The target was a bacterial RNA-binding S4 domain-containing protein.

Target sequence: MNVQHFELDREFITLDNLLKFLAIASSGGAAKVMVAEGLVKVNGEIEQRKTRKLRAGDVVRVHGGEEIHITGGVSPQ

Starting antibody Fv, numbered sequentially along each chain: VH: EVQLVQSGAEVKKPGASVKVSCKASGYSFTNHWIHWVRQAPGQGLEWIGGIYPNHGRTKYRQKFQGRVTMTADTSTSTVYMELSSLRSEDTAVYYCARSGSPRFRLSSLNPFAVWGQGTLVTVSS VL: DVQVTQSPSSLSASVGDRVTITCRSSQSLEDKEDTSELSWYLHKPGKAPQLLIYEASNRESGVPDRFSGSGSGTDFTLTISSLQPEDFATYYCMQTENGLQTFGQGTKVEIK

A model of the two together, with the target as the first chain:
Amino acid sequence: MNVQHFELDREFITLDNLLKFLAIASSGGAAKVMVAEGLVKVNGEIEQRKTRKLRAGDVVRVHGGEEIHITGGVSPQ
Amino acid sequence: EVQLVQSGAEVKKPGASVKVSCKASGYSFTNHWIHWVRQAPGQGLEWIGGIYPNHGRTKYRQKFQGRVTMTADTSTSTVYMELSSLRSEDTAVYYCARSGSPRFRLSSLNPFAVWGQGTLVTVSS
Amino acid sequence: DVQVTQSPSSLSASVGDRVTITCRSSQSLEDKEDTSELSWYLHKPGKAPQLLIYEASNRESGVPDRFSGSGSGTDFTLTISSLQPEDFATYYCMQTENGLQTFGQGTKVEIK
């Protein structure tokens, strides 16, 4: 299964912070480069803003990697 | 109350493997990284690696890559660290620690606020 | 890899003394977005380490206010304003970068 879930405990997480939190990038600044070079999609579209706010219902796809579904912290799991 | 409780002391011979457990309670197990840190006699703290239980995602210090495996069992809220090809230099106290959650402050992903009690692993001939 | 060096490696001090420990990183710890990913820990023999300071200057809940942290970039400081008998321990800073954690070598604080 390639789909993973990330449960928010606040209204949003920024794209660069999600990539940092999950340790997807291999070095300092790699997350920002990945985003700037168009290696990350949000809701099916290439996202180049590293500070893109991600909210419940958003879907992040890392090129050559996994698909991450953002879920809300206010909804019981 | 958040707690991490580790398995008991181990004595091993060189070349063997050891698997240390860390049982978590009092929080949402899958939403926090669990890290492993060791201290050899007379040495400082040394980070080994970490696991994000929700995904089974791992990150290891290069020095341990190939010898360490971290796994998580969400049904028992337990993380395991297995270290193989043991050497006398691997004699240490091994700690698990929980890092921050998305709720805590995501830009500060590193504080180890909760620690297990430690597990002594002795490797001797 | 990031190198993290503490100074001094050890010190002796009396109760009531002001103690300063420094931590230097080979790379800047500041994210362009504002955050210093450096934390300070206290470690006593036979006990688990204890978080004192996170994000360079924020005191963890329950940590006495005699402990303070400061610094940015590559240079960071832990200060104990008035050393108490329970403060003799080994102190560690820790840097995080992209999921990799690096401890300084430690500073042993001994009570005279």
């Amino acid at each position: 299964m390639n789909v993973q879930h990330f449960e928010l405990d606040r209204e949003f997480i920024t794209l660069d912070n999600l990539l940092k939190f999950l340790a997807i990038a291999s070095s300092g600044g790699a997350a920002k480069v990945m985003v700037a070079e168009g290696l990350v999609k949000v809701n099916g579209e290439i996202e180049q803003r590293k500070t893109r706010k991600l909210r419940a219902g958003d879907v992040v796809r890392v090129h050559g990697g996994e698909e991450i579904h953002i879920t809300g912290g206010v909804s019981p799991q | 109350e958040v707690q991490l409780v580790q398995s008991g002391a181990e004595v091993k011979k060189p070349g063997a493997s050891v698997k240390v457990s860390c049982k978590a309670s009092g929080y949402s197990f899958t939403n926090h990284w669990i890290h492993w840190v060791r201290q050899a006699p007379g040495q400082g703290l040394e980070w080994i690696g970490g696991i994000y239980p929700n995904h089974g995602r791992t990150k290891y210090r290069q020095k341990f890559q190939g010898r360490v495996t971290m796994t998580a069992d969400t049904s028992t809220s337990t993380v395991y660290m297995e270290l193989s090809s043991l050497r006398s230099e691997d004699t240490a106290v091994y700690y698990c620690a929980r890092s921050g959650s998305p709720r805590f402050r995501l830009s500060s992903l590193n504080p180890f606020a909760v620690w297990g009690q430690g597990t002594l692993v002795t490797v001797s001939s | 890899d990031v190198q993290v060096t503490q100074s001094p490696s050890s010190l002796s001090a009396s109760v009531g003394d002001r103690v300063t420990i420094t931590c230097r990183s080979s790379q800047s710890l500041e994210d362009k977005e504002d955050t210093s990913e450096l934390s300070w820990y206290l470690h006593k023999p036979g006990k688990a380490p204890q978080l004192l300071i996170y994000e360079a200057s924020n005191r963890e809940s329950g940590v006495p206010d005699r402990f303070s942290g400061s610094g940015s970039g590559t240079d960071f400081t832990l200060t104990i304003s008035s050393l108490q008998p329970e403060d003799f321990a080994t102190y560690y800073c820790m840097q995080t970068e992209n999921g990799l954690q690096t401890f300084g070598q430690g500073t042993k604080v001994e009570i005279k």

All structures and effects on binding were computed, not measured, and reflect how a structure prediction model judged the interface.

The first trial made VH Arg57Asn and VL Asn98Thr in the starting design, which had no reliable pose and thus no assignable contacts. The pair came out behind in the prediction. The variant could not be placed reliably either, and the starting design remained the template, the best design so far.

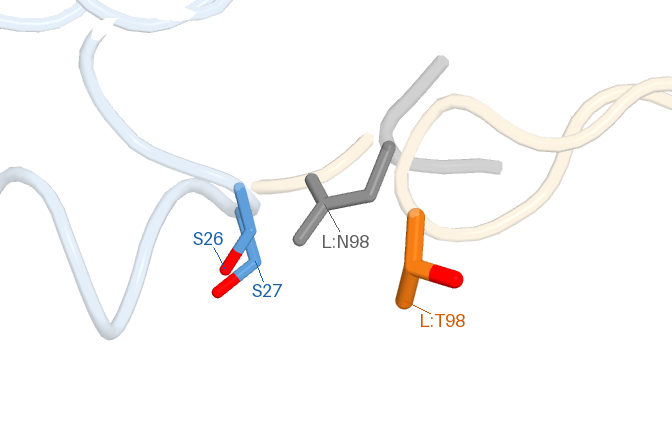
VL Asn98Thr is shown with the old binder laid onto the new pose, the old side chain gray, the new one orange, and target Ser26 and Ser27 blue. Each close-up shows one of several predicted models, with close polar atoms joined by dashes; the text goes by what most predictions agree on, which may be fewer bonds.

Trial 2 combined VH His55Thr in CDR-H2 with VH Leu106Asp in CDR-H3, again without known contacts. It was predicted to impair binding. No dependable pose emerged to suggest why.

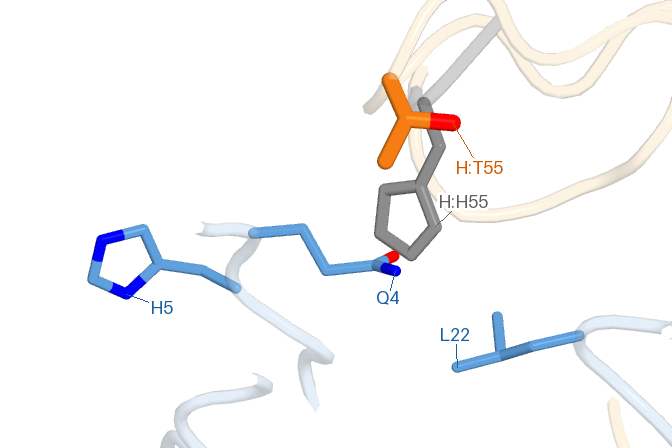
VH His55Thr is shown with target Gln4, His5 and Leu22.

Trial 3 made VH Pro102Thr and VL Asp31Tyr on the same unplaced template. It came out behind in the prediction, and its pose was also too uncertain to interpret.

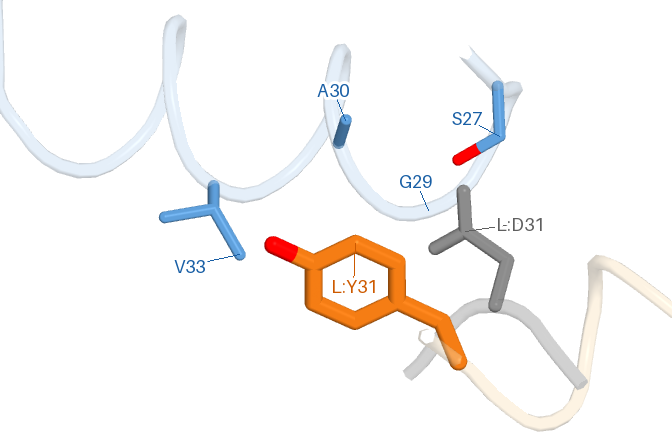
VL Asp31Tyr is shown with target Ser27, Gly29, Ala30 and Val33, the old binder laid onto the new pose.

Trial 4 paired VH His32Asn in CDR-H1 with VL Gly99Thr in CDR-L3, neither old residue having defined contacts. It was predicted to improve binding greatly and became the template. In the now well-defined pose, VL Thr99 packed against target Ala23 and Ser26 and hydrogen-bonded to the Ser26 backbone through both backbone and side chain. VH Asn32 only grazed target Phe21. Threonine may have anchored a loop that glycine left flexible, although neither edit was tested alone.

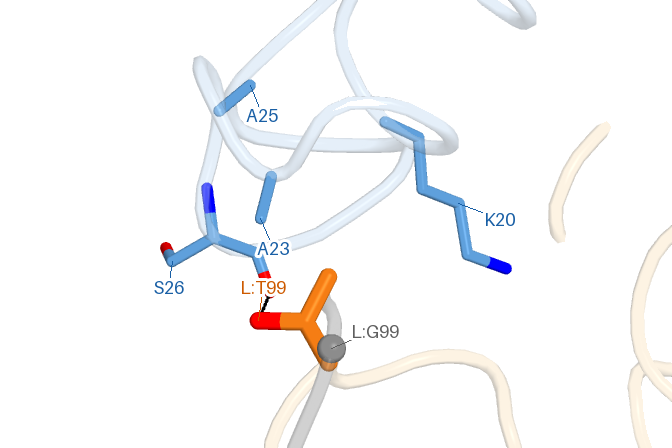
VL Gly99Thr is shown with target Lys20, Ala23, Ala25 and Ser26.

Trial 5 made VH Arg57His and VH Ser99Asn. Arg57 had rested against target Leu22 and formed a salt bridge with Glu66, while Ser99 had no lasting contact. The variant came out far behind in the prediction and lost its defined pose. Histidine, shorter and mostly neutral, probably could not sustain the salt bridge, though Asn99 may have contributed.

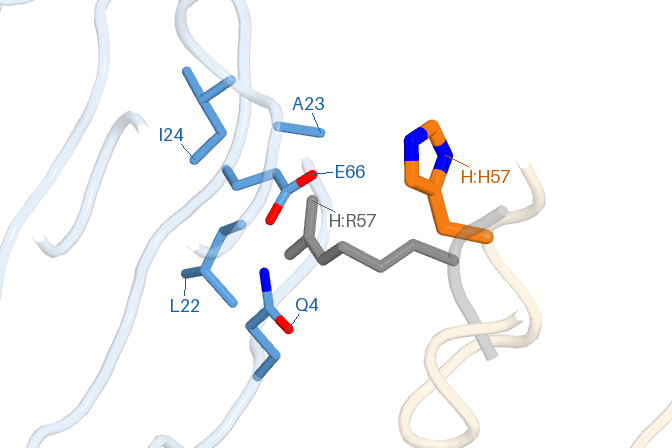
VH Arg57His is shown with target Leu22 and Glu66.

Trial 6 joined VH Asn110Phe to VL Asn98Gln. Asn110 had no consistent partner, and Asn98 brushed target Ser26 and Ser27. The pair came out ahead in the prediction, and both edits were carried forward. Phe110 packed against target Lys20 and Phe21, while Gln98 stayed marginal. Backbone atoms of target Leu22 and Gly28 gained hydrogen bonds with VH Arg57 and VL Glu97, respectively, and VL Asp31 met target Lys32. The added aromatic packing was a plausible cause but was not isolated.

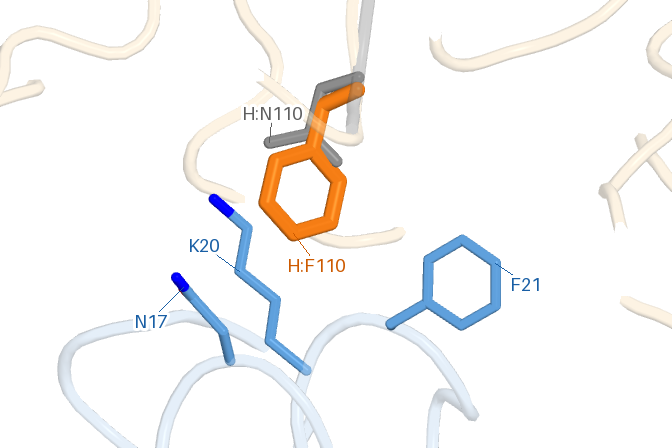
VH Asn110Phe is shown with target Asn17, Lys20 and Phe21.

Trial 7 made VH Arg57Lys and VL Thr99Pro. Arg57 had engaged target Leu22 and Glu66, and Thr99 target Lys20, Ala23 and Ser26. The edits were predicted to impair binding severely. Lys57 hydrogen-bonded to the target Ala23 backbone but made no salt bridge, and VH Trp33 and His55 came off target Leu22. Pro99, lacking both a hydroxyl and a backbone NH, kept no stable contact. Either edit could have been responsible.

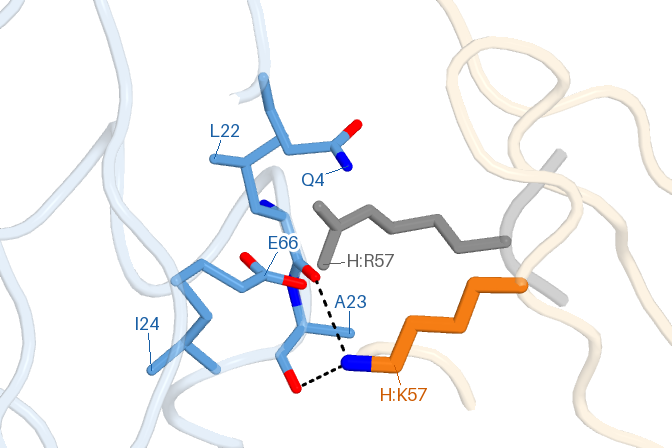
VH Arg57Lys is shown with target Leu22, Ala23 and Glu66.

Trial 8 tested VH Arg57Asn alone, replacing the same partner of target Leu22 and Glu66. It came out far behind in the prediction. Asn57 only skimmed Leu22, and VH Trp33 and His55 again lost their packing there, although VH Phe110 reached target Asn17. Arginine's length and charged guanidinium group seemed to support the neighbouring contacts as well as its own.

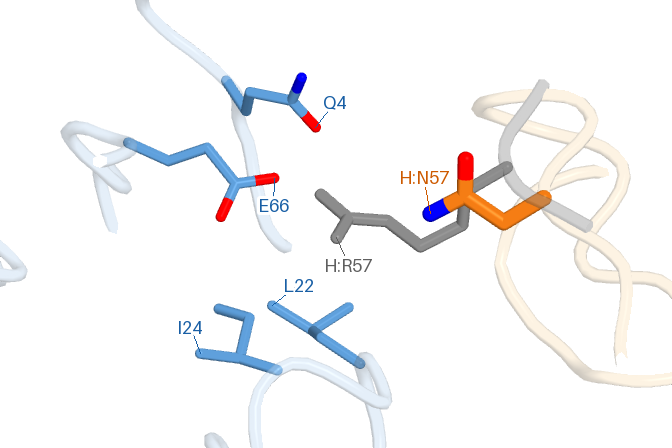
VH Arg57Asn is shown with target Gln4, Leu22, Ile24 and Glu66.

Trial 9 combined VH Phe110Leu with VL Glu33Phe. Phe110 had covered target Lys20 and Phe21, and Glu33 had leaned on target Thr51. The combination was predicted to impair binding strongly. Leu110 hardly reached Lys20, Phe33 found no regular partner, and VH Leu109 lost target Ile13 and Asn17. Leucine may have been too small to replace the ring, but the two edits could not be separated.

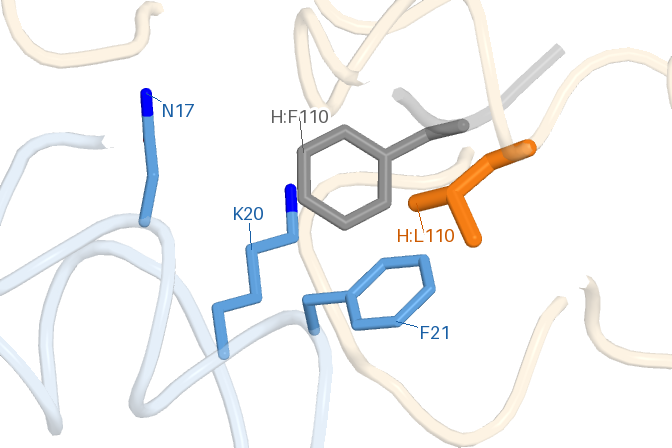
VH Phe110Leu is shown with target Asn17, Lys20 and Phe21.

Trial 10 made VH Trp33Met. The tryptophan had lain across target Phe21, Leu22 and Ala23 and hydrogen-bonded to the Phe21 backbone. This edit came out far behind in the prediction, leaving no trustworthy pose. Flexible methionine offered neither the indole's broad face nor its NH donor, which likely explained the loss.

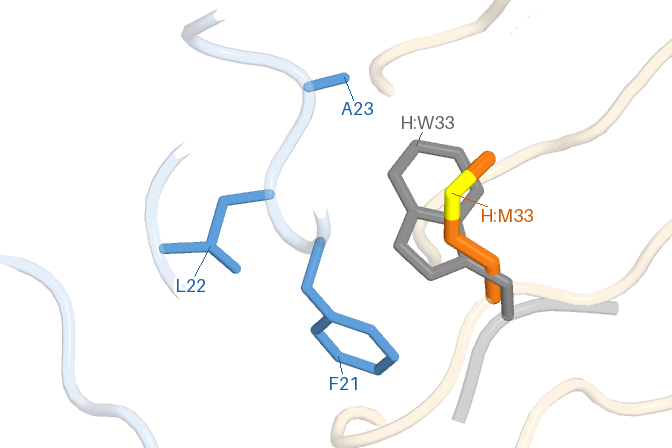
VH Trp33Met is shown with target Phe21, Leu22 and Ala23.

Trial 11, VL Lys32Ser, removed a positive charge near target Lys50. It was predicted to leave binding about unchanged, and the template stood. Ser32 hydrogen-bonded to target Asp16, and VL Asp31 traded packing against target Lys32 for a hydrogen bond from its own backbone. The like charges apparently cost little, perhaps because solvent screened them.

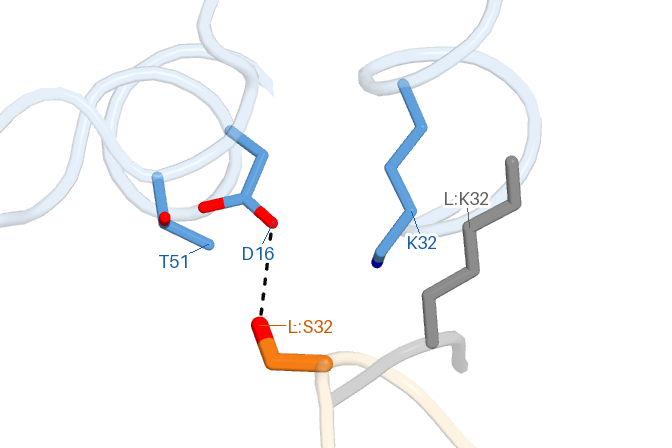
VL Lys32Ser is shown with target Asp16, Lys32 and Thr51, the old binder laid onto the new pose.

Trial 12, VH Tyr52Trp, enlarged a ring that sat against target Phe21 and Leu22. It was predicted to impair binding. Trp52 kept both contacts and VH Arg57 gained a hydrogen bond to target Gln4, but VH His55 lost its hold on target His5 and Leu22. The larger ring may have crowded its neighbour.

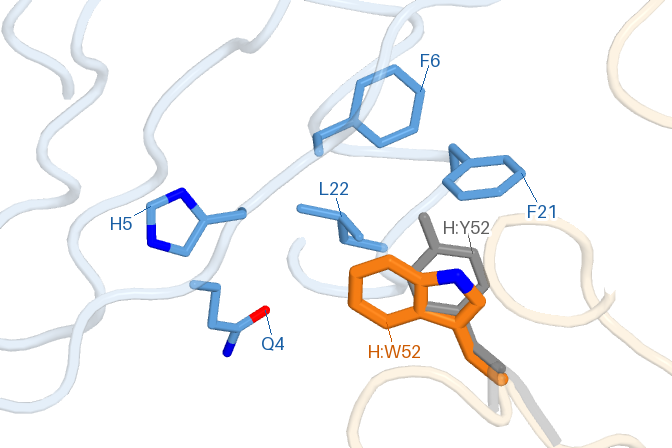
VH Tyr52Trp is shown with target Gln4, His5, Phe21 and Leu22.

Trial 13, VL Gln98Ser, shortened a residue that lightly touched target Ser26 and Ser27. It came out ahead in the prediction and became the template. Ser98 touched them just as lightly, and VL Asp31 lost its packing against target Lys32, so the contacts did not explain the gain.

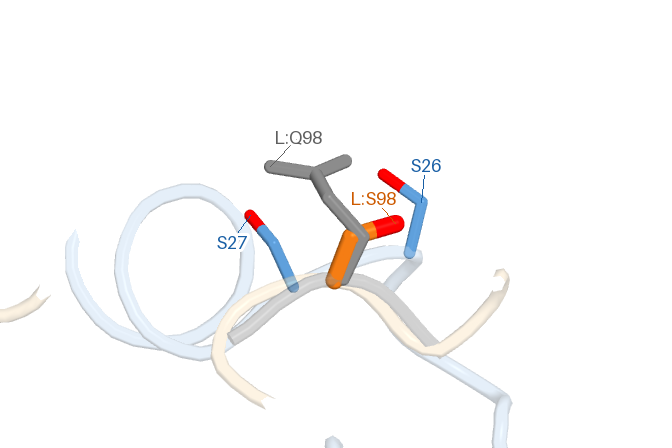
VL Gln98Ser is shown with target Ser26 and Ser27.

Trial 14 made VL Glu97Trp and VL Thr99Ile. Glu97 had hydrogen-bonded to the backbone of target Gly28 and Gly29, and Thr99 to that of Ser26. The pair was predicted to impair binding. Trp97 left the glycines for target Lys20 and Ser27, while Ile99 kept the backbone pairing with Ser26 but lacked the hydroxyl's bond. These losses probably outweighed new links from VH His55 to target Gln4 and from VL Asp31 to target Lys20.

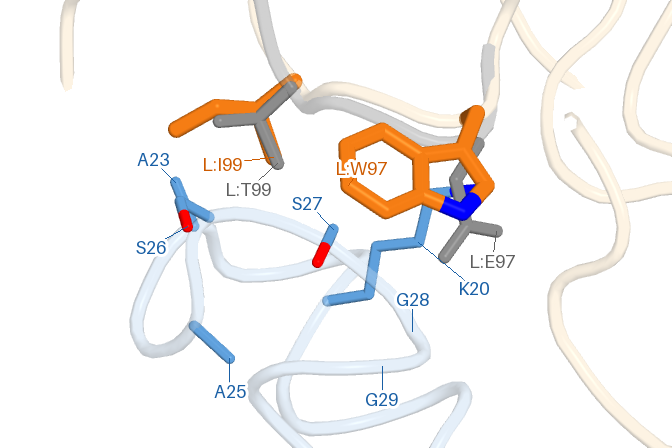
VL Glu97Trp and Thr99Ile are shown with target Lys20, Ser26, Ser27, Gly28 and Gly29.

Trial 15 changed only the partner of target Gly28 and Gly29, through VL Glu97Tyr. It came out behind in the prediction. Tyr97 still bonded to Gly29 and reached target Lys20 and Ser27, but it lost Gly28, and VL Glu37 lost its salt bridge to Lys20. Both aromatic replacements seemed to pull the loop away from Gly28.

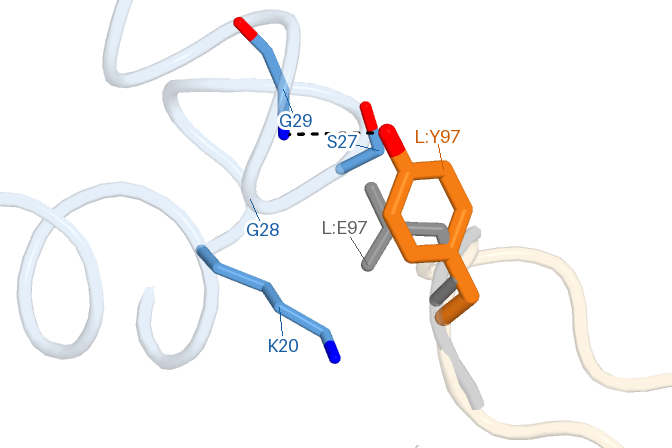
VL Glu97Tyr is shown with target Lys20, Ser27, Gly28 and Gly29.

Trial 16 paired VH Asn31Tyr with VL Thr96Trp. Asn31 had hydrogen-bonded to the target Glu7 backbone, and the Thr96 backbone to target Lys20. The edits were predicted to impair binding greatly. Trp96 kept its bond, whereas Tyr31 merely packed against target His5 and Glu7. Other VH residues found new hydrogen bonds to target Val3, His5 and Glu7, but VH His55 and Arg57 stopped packing against Leu22. Bulk at either position may have shifted VH.

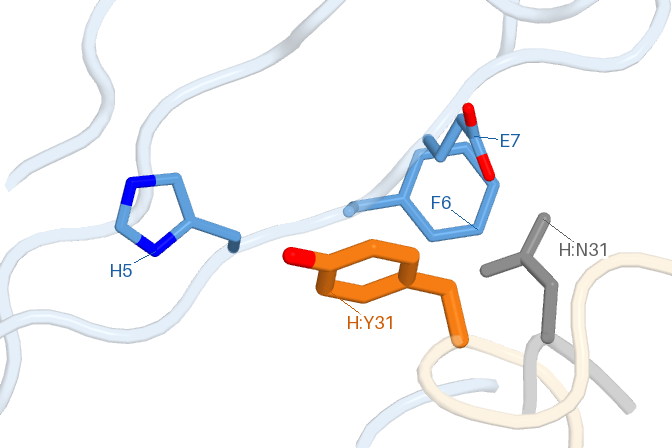
VH Asn31Tyr is shown with target His5, Phe6 and Glu7.

Trial 17 made VH Ser108Asp, where serine had only glancing contact with target Arg10. It came out behind in the prediction. Aspartate remained just as marginal and formed no salt bridge, so the contacts offered no clear explanation.

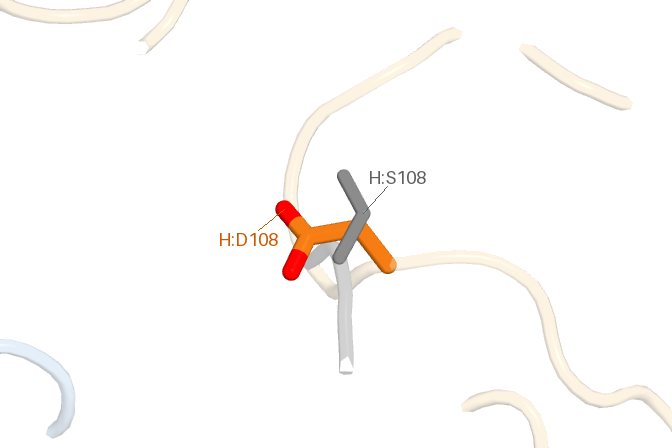
VH Ser108Asp is shown with no target residue close enough to draw.

Trial 18 combined VH Arg57Tyr with VL Thr96Lys. Arg57 had held target Leu22 and Glu66, and Thr96 had bonded through its backbone to target Lys20. The variant came out far behind in the prediction and could not be placed with confidence. Losing the charge facing Glu66, adding a positive charge near Lys20, or both could have caused this.

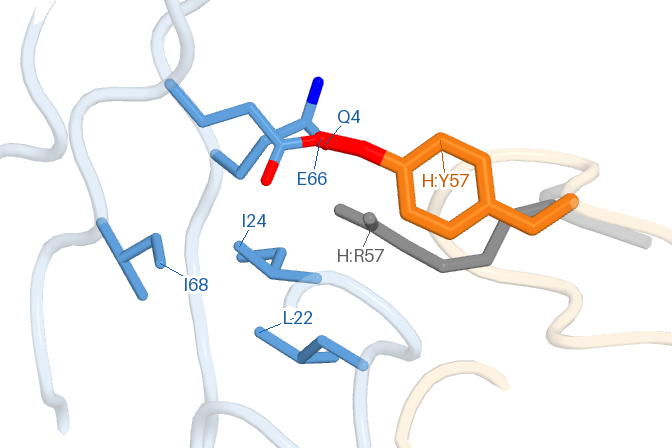
VH Arg57Tyr is shown with target Leu22, Glu66 and Ile68.

The best design overall was the template from trial 13, carrying VH His32Asn and Asn110Phe with VL Asn98Ser and Gly99Thr. It came out far ahead of the start in the prediction, with a confidently modelled interface.

Final sequence: VH: EVQLVQSGAEVKKPGASVKVSCKASGYSFTNNWIHWVRQAPGQGLEWIGGIYPNHGRTKYRQKFQGRVTMTADTSTSTVYMELSSLRSEDTAVYYCARSGSPRFRLSSLFPFAVWGQGTLVTVSS VL: DVQVTQSPSSLSASVGDRVTITCRSSQSLEDKEDTSELSWYLHKPGKAPQLLIYEASNRESGVPDRFSGSGSGTDFTLTISSLQPEDFATYYCMQTESTLQTFGQGTKVEIK

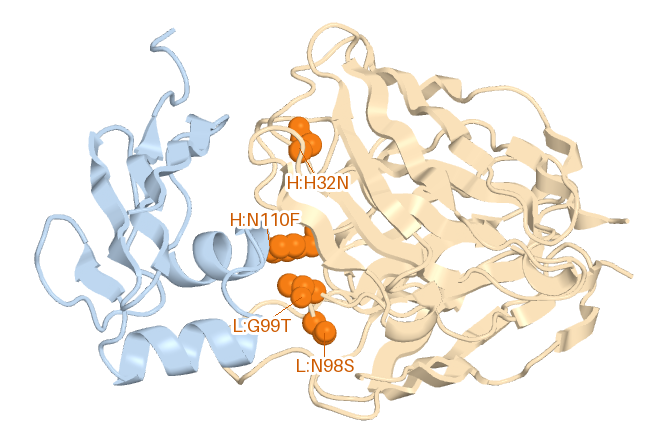
The whole final complex is shown with the target pale blue, the binder pale orange and the side chains that differ from the start as orange spheres.

The predictions favored a binder that covered target Lys20 through Ala23 with aromatic side chains: tryptophan at VH 33, tyrosine at VH 52 and phenylalanine at VH 110, with hydrophobic VH Leu109 alongside. At VH 57 they favored arginine, which reached both target Leu22 and Glu66. Every variant replacing it fell behind, though only asparagine was tested alone.

Around this core, the favored contacts were polar. VL Thr99 and Glu97 hydrogen-bonded to the target backbone at Ser26, Gly28 and Gly29, while VH Asn31, Asn54 and His55 did so at Glu7 and His5. VL Glu37 paired with target Lys20, and serine was preferred to glutamine at VL 98. The predictions argued against a larger ring at VH 52, aromatics at VL 97 and aspartate at VH 108. Less certainly, because the edits came in pairs, they also disfavored tyrosine at VH 31, large side chains at VL 96 and the loss of threonine at VL 99.